Target, a putative cell morphology protein from Cellvibrionaceae (possibly one domain of it): MAFSNNHTLISRGTRLVGDLHFSGDLQLEGQIEGNIFAEASKDAKLVIADTGLIKGEIHVPVVVVNGRVEGNIHAAKHLELAKKAWVTGTVHYNVIEIVNGAKINGSLVNTNAADKSTTQDPVKSPEPTKLQGLSNS

Starting design, an 83-residue minibinder: PRIEAERKFDFNGNPILVRVFRLSETSYRFDVYINGRFIPIFKPDKKGTYILYFEEGAQPIKFSGDILYAVMDVAEELLEEIQ

The site centres on two stretches of the target, Y93–N100 and A102–T111. Binder strand 5 pairs with the first through backbone hydrogen bonds, strand 6 pairs with the second, and the binder's helix lays L68, Y69 and M72 against target I98, I104 and L108. Every structure and binding outcome here comes from computational prediction rather than measurement.

Each trial mutates the working design, meaning the best binder so far. Residues belong to the binder unless marked as the target's.

## Trial 1: Position 56

Problem: I need a binder at least as good as the starting design. Does E56→M clear that bar?

Solution: No, it is predicted to fall far short. Loop residue E56 has no stable target contact, yet with methionine the binder cannot be placed reliably. The contacts do not explain this.

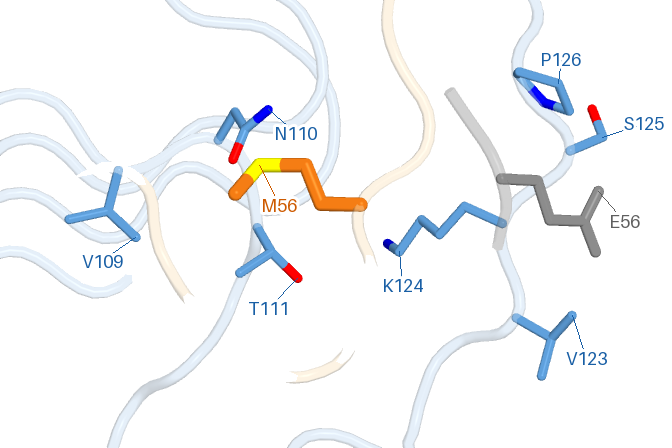
E56→M overlaid on the earlier pose, with the old side chain gray, the new one orange and target residues, including V109–T111 and V123–P126, blue. Throughout, dashed lines are the polar contacts of just the one model drawn; only those that persist from model to model count as bonds in the text.

## Trial 2: Position 52

Problem: Is the L52→V variant a poorer binder than the working design?

Solution: Yes, a far poorer one in the prediction, with no convincing complex. L52, in strand 5, packs against target Y93 and I96 and pairs with the latter's backbone. Valine may be too short for this hydrophobic patch.

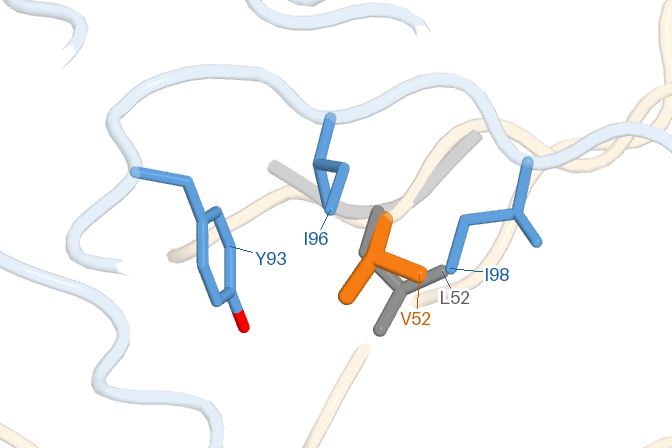
L52→V on the earlier pose, beside target Y93, I96 and I98.

## Trial 3: Positions 49, 52 and 65

Problem: What would you expect T49→Y, L52→I and G65→Q to do to binding?

Solution: Probably weaken it greatly, as no dependable complex is predicted. T49 only grazes the target, while G65, in the helix, bonds to the backbone of target G106. Glutamine may crowd that approach, and isoleucine, branched near the backbone like valine, may fit position 52 poorly. The effects cannot be separated.

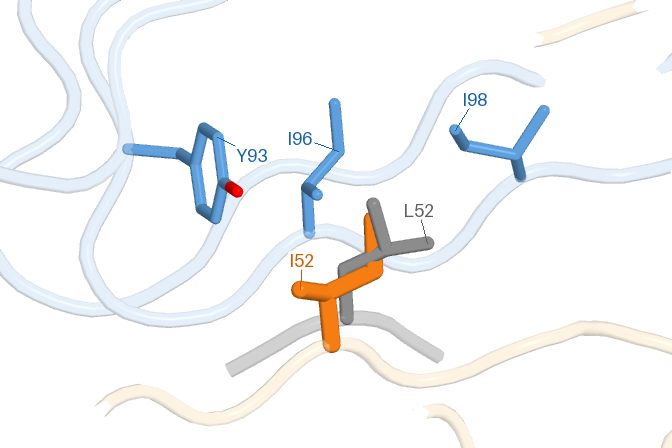
L52→I on the earlier pose, beside target Y93, I96 and I98.

## Trial 4: Positions 60 and 64

Problem: What consequence do P60→L and S64→Y have for binding?

Solution: Predicted binding becomes much weaker, and the binder's placement uncertain. P60 rests against target T111, and S64, in strand 6, skims target G106–L108. Either a looser loop or tyrosine's bulk could be responsible.

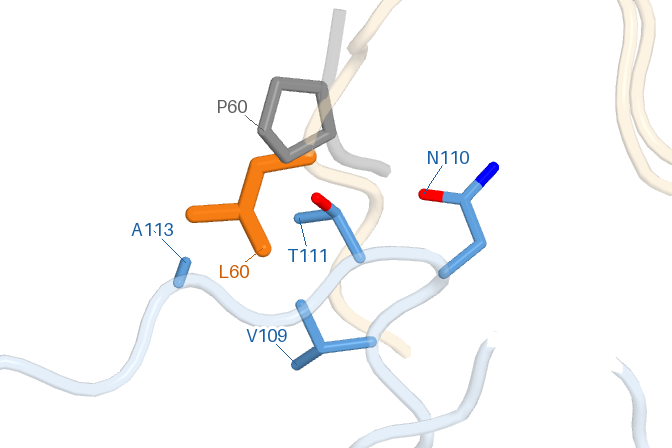
P60→L on the earlier pose, near target V109–T111 and A113.

## Trial 5: Positions 53, 54 and 68

Problem: Are Y53→F, F54→Y and L68→H together neutral for binding?

Solution: No, they are predicted to be very detrimental, leaving no credible complex. Y53 makes little contact, F54 lies against target N94, N110 and T111, and L68 meets target I98 and L108. Polar histidine plausibly suits those last two hydrophobic partners badly, but it is not tested alone.

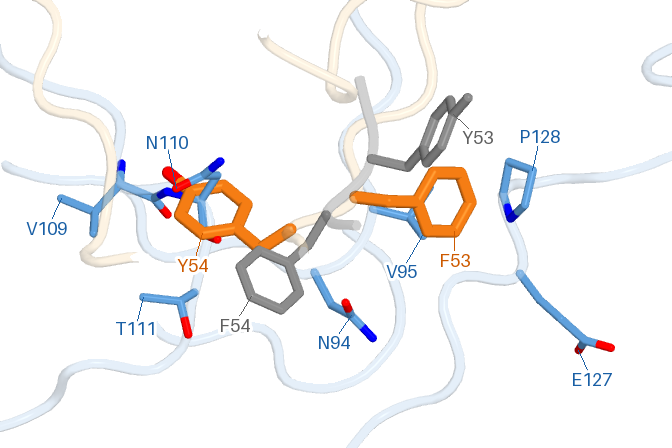
F54→Y and Y53→F on the earlier pose, near target N94, V95 and V109–T111.

## Trial 6: Positions 56 and 69

Problem: I need to at least match the working design. Does E56→Y with Y69→Q manage that?

Solution: No, the prediction falls far short and yields no reliable pose. Y69 packs against target K103 and I104 and hydrogen-bonds to the backbone of target A102. Losing its ring may matter, though mutating E56 alone is already damaging in trial 1.

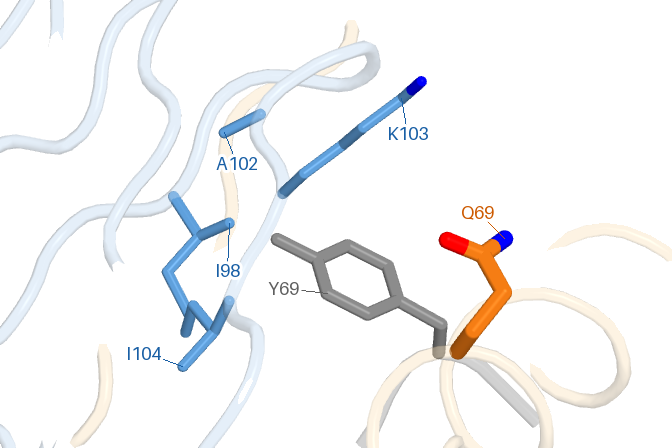
Y69→Q on the earlier pose, beside target I98 and A102–I104.

## Trial 7: Positions 56 and 76

Problem: Do E56→D and E76→K make a poorer binder?

Solution: Yes, a much poorer predicted binder, with no settled placement. One mutation shortens a loop acid without a steady partner, and the other reverses a helix charge that only brushes target N100. These sparse contacts offer no explanation.

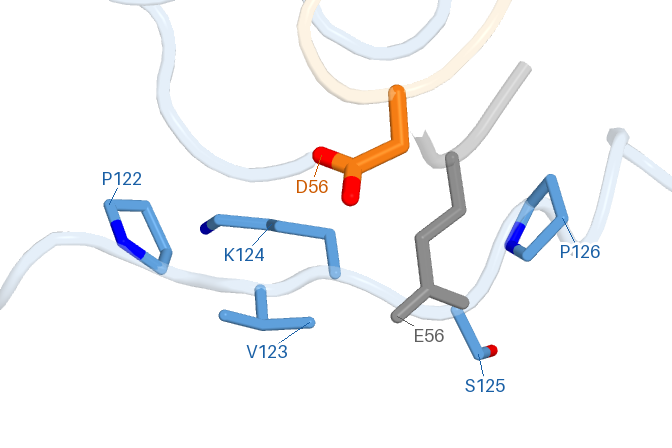
E56→D on the earlier pose, near target P122–P126.

## Trial 8: Position 63

Problem: What would you expect F63→D to do to binding, if anything?

Solution: Probably weaken it severely, since no trustworthy complex is computed. F63, in strand 6, meets target L108 through both backbone bonding and side-chain packing. Aspartate would put a charge against that leucine, likely at the cost of shedding water, and it also favors strands less.

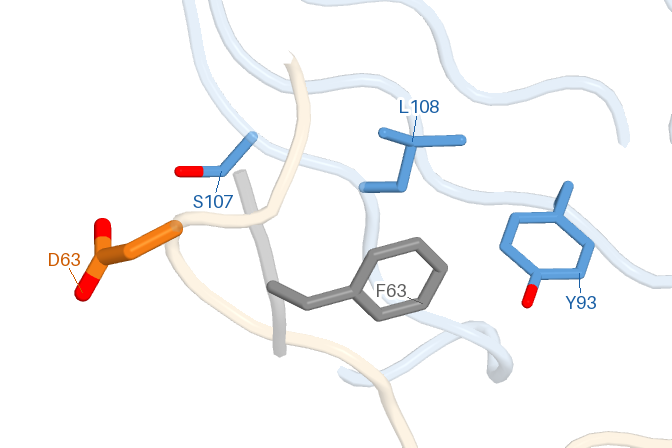
F63→D on the earlier pose, beside target Y93, S107 and L108.

## Trial 9: Position 50

Problem: What consequence does Y50→W have for binding?

Solution: Predicted binding becomes stronger. Tryptophan keeps this strand 5 position's backbone pairing with target I98 and adds a hydrogen bond to target N100. Its larger ring carries an NH donor suited to such a partner, which may explain the gain. The pose shifts, and L68 loses its packing against target I98. W50 joins the working design.

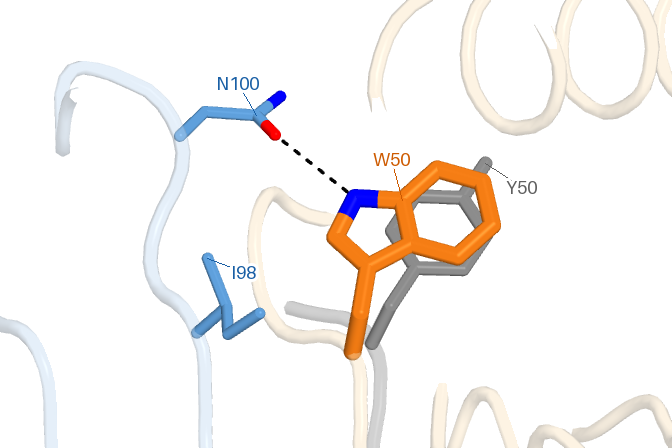
Y50→W in the new pose, beside target I98 and N100.

## Trial 10: Position 57

Problem: Is G57→R a neutral change as far as binding goes?

Solution: No, it is computed to be highly detrimental, and the complex becomes uncertain. G57 sits in a loop with no lasting target contact, so no lost interaction accounts for the result.

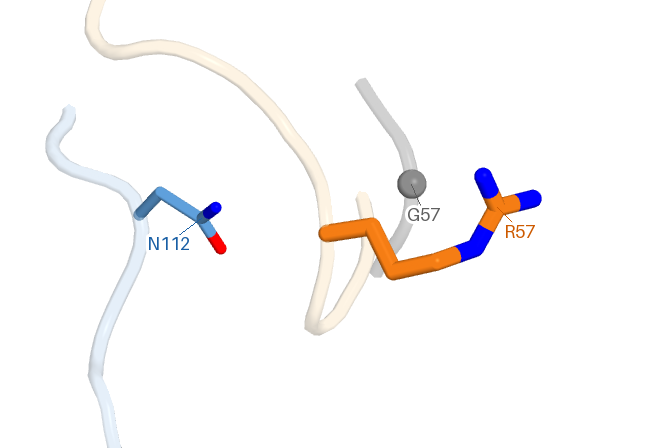
G57→R on the earlier pose, near target N112.

## Trial 11: Positions 54 and 62

Problem: I need a binder no worse than the working design. Does F54→P with K62→E qualify?

Solution: Yes, and it is predicted to surpass it. F54 bonds to the backbone of target N94 and packs along target N110–N112. Proline, lacking a backbone NH, gives up that bond and nestles against target N94 and N112. The binder shifts, and E55 gains a backbone hydrogen bond to target N112. E62 lies against target S107 and V109, as lysine does. Proline may usefully stiffen the loop, but neither mutation is isolated. Both are carried forward.

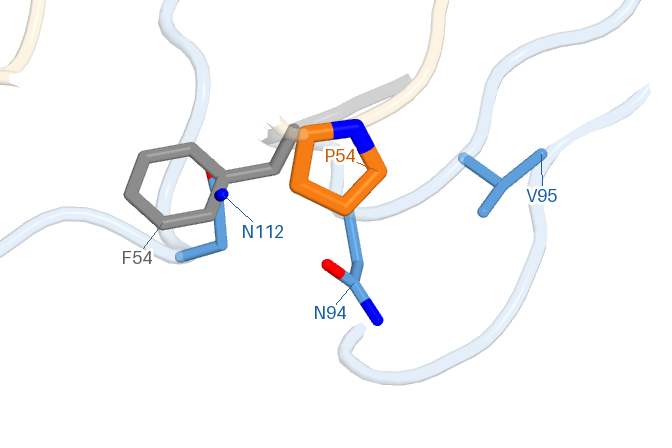
F54→P in the new pose, beside target N94, V95 and N112.

## Trial 12: Positions 49, 54 and 72

Problem: Is the variant with T49→A, P54→Q and M72→W a poorer binder?

Solution: Yes, far poorer as modelled. A49 retains target E97 and adds target V99, W72 still meets target I98, and Q54 trades target N94 and N112 for N110. The shifted binder loses hydrogen bonds from G48 and E76 to target N100, and from E55 to target N112. Losing proline's rigidity is one possible cause.

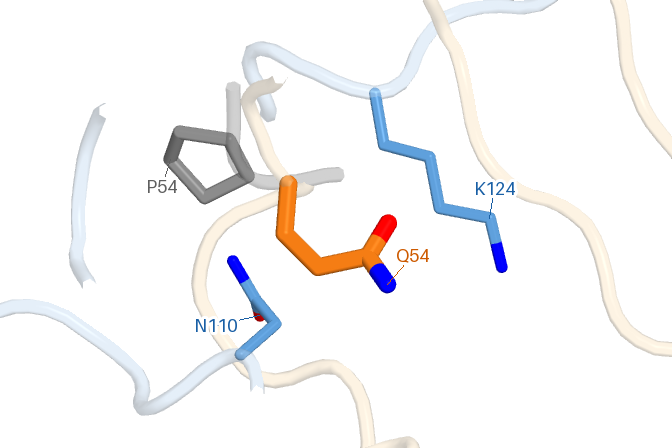
P54→Q in the new pose, near target N110 and K124.

## Trial 13: Positions 48, 61 and 64

Problem: What would you expect G48→L, I61→M and S64→H to do to binding?

Solution: Probably weaken it, according to the prediction. Positions 48 and 61 keep their backbone bonds to target N100 and N110, while L48 gains packing against target N100 and H64 against target G106. However, the pose moves and E55 loses its bond to target N112. Extra packing evidently guarantees no improvement.

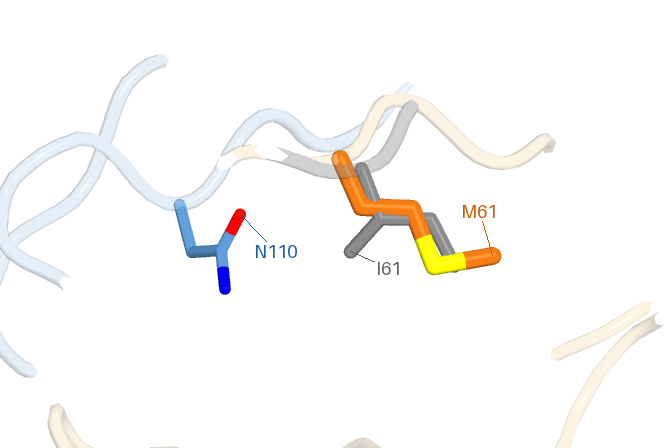
I61→M in the new pose, beside target N110.

## Trial 14: Positions 52 and 58

Problem: How do L52→P and A58→K affect binding?

Solution: Modelled binding becomes much weaker, with no well-defined complex. A58 has no steady partner, so suspicion falls on position 52. Proline there cannot donate a backbone hydrogen bond to target I96 and is unlikely to reproduce leucine's packing against target Y93.

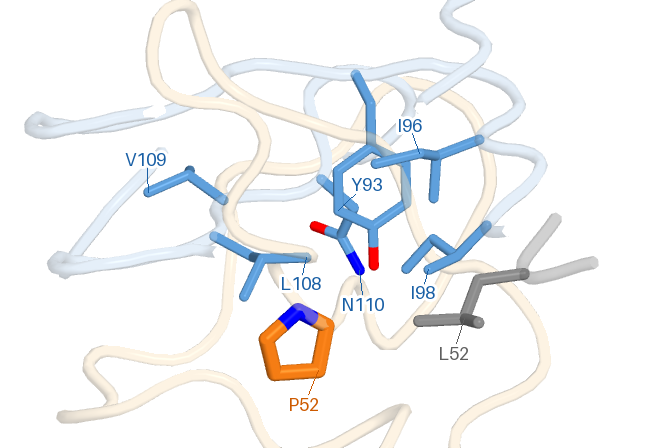
L52→P on the earlier pose, near target Y93, I96, I98 and L108.

## Trial 15: Position 12

Problem: Is N12→R neutral for binding?

Solution: Yes, about neutral in the prediction. The pose shifts, but neither side chain engages the target from this loop, which probably explains why the added charge matters little. The mutation is not kept.

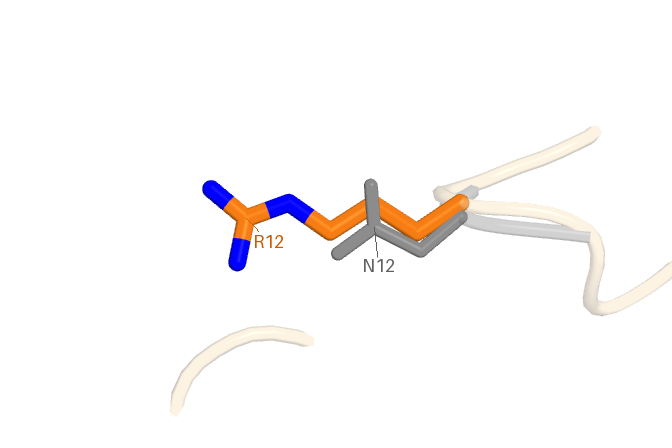
N12→R in the new pose, with no target residue close enough to draw.

## Trial 16: Position 59

Problem: I need a binder at least as good as the working design. Does Q59→L clear that bar?

Solution: Yes, it is predicted to roughly match it. Glutamine grazes target N110, and leucine grazes target N110 and N112, apparently too lightly for polarity to matter. The working design keeps Q59.

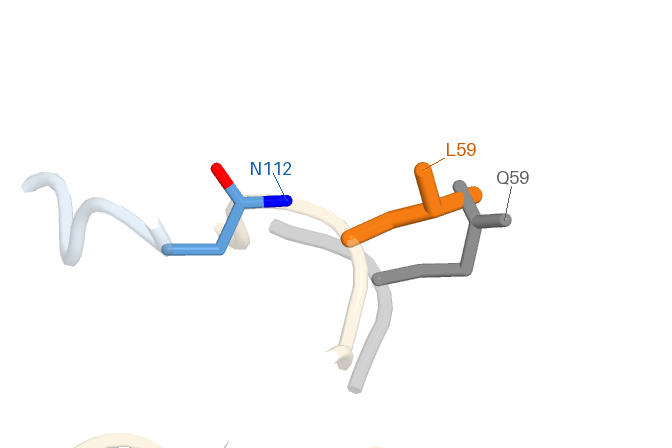
Q59→L in the new pose, near target N112.

## Trial 17: Positions 49, 59 and 60

Problem: Do T49→S, Q59→L and P60→Q make a poorer binder?

Solution: No, the predicted binder is about equivalent. S49 adds a hydrogen bond to target E97 and packing against target V99. L59 and Q60 form backbone-mediated bonds with target N110, and Q60 rests on target V109. Meanwhile the binder shifts, breaking the bonds of G48 and E76 to target N100 and of E55 to target N112. Gains and losses seem to cancel, and nothing is carried forward.

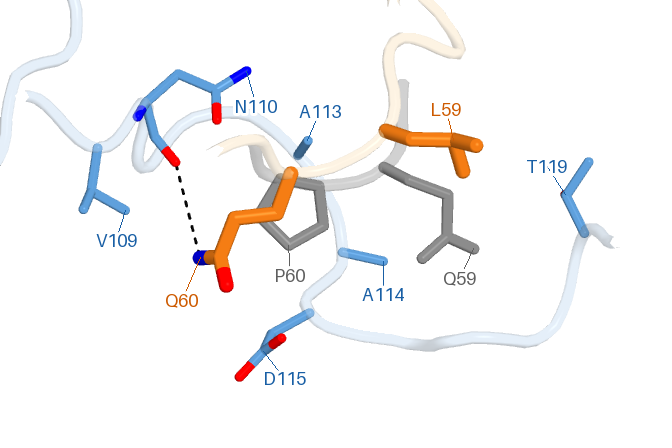
P60→Q and Q59→L in the new pose, near target V109, N110 and A113–D115.

## Trial 18: Positions 24, 55 and 57

Problem: What would you expect S24→T, E55→D and G57→R to do to binding?

Solution: Probably strengthen it, the prediction suggests, and all three are kept. T24, like serine, has no steady contact. D55 retains the backbone bond to target N112, though it sits near the like charge of target D121. Unlike glycine, R57 reaches target S125.

As the pose shifts, F21 meets target P126, R29 bonds to the backbone of target K124, and Y53 meets target D121, while E76 loses its bond to target N100. The broader interface may explain the gain. G57→R alone fares badly in trial 10, so its effect appears to depend on the accompanying mutations or those from trial 11.

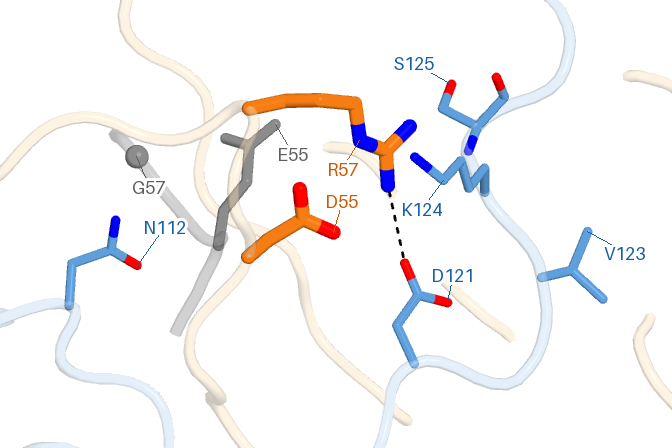
E55→D and G57→R in the new pose, near target N112, D121 and V123–S125.

## The final design

The best design comes from trial 18 and is predicted to bind far better than the start. It carries S24→T, Y50→W, F54→P, E55→D, G57→R and K62→E.

Final sequence: PRIEAERKFDFNGNPILVRVFRLTETSYRFDVYINGRFIPIFKPDKKGTWILYPDERAQPIEFSGDILYAVMDVAEELLEEIQ

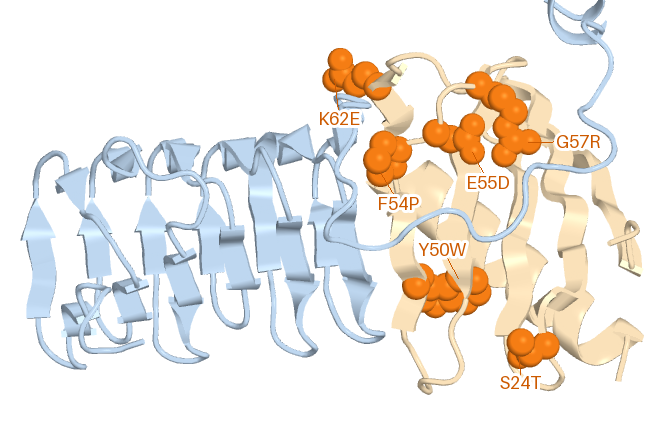
The final complex, with the target pale blue, the binder pale orange and side chains that differ from the start as orange spheres.

## What this target wants

The predictions favor backbone pairing along both target stretches: G48, W50 and L52 with target N100, I98 and I96, and I61, F63 and G65 with target N110, L108 and G106. Hydrophobic L52, F63, L68 and M72 cover target Y93, I96, I98 and L108, while Y69 bonds to the backbone of target A102 and I104. Position 50 favors tryptophan, a large aromatic that can hydrogen-bond, and this is the only gain traced to a single mutation.

At the edge, the predictions favor P54, D55 and R57 in a loop beside target N112 and S125, with R19, F21, L23 and R29 extending the interface along target V123–T129. These loop choices, like E62, are supported only in combination.

The predictions argue most directly against valine at 52 and aspartate at 63. Every variant that replaces L52 or E56 fares far worse, although the contacts do not explain E56. Bulky residues at 64 or 65 and polar replacements at 68 or 69 are also best avoided, on the weaker evidence of combined mutations.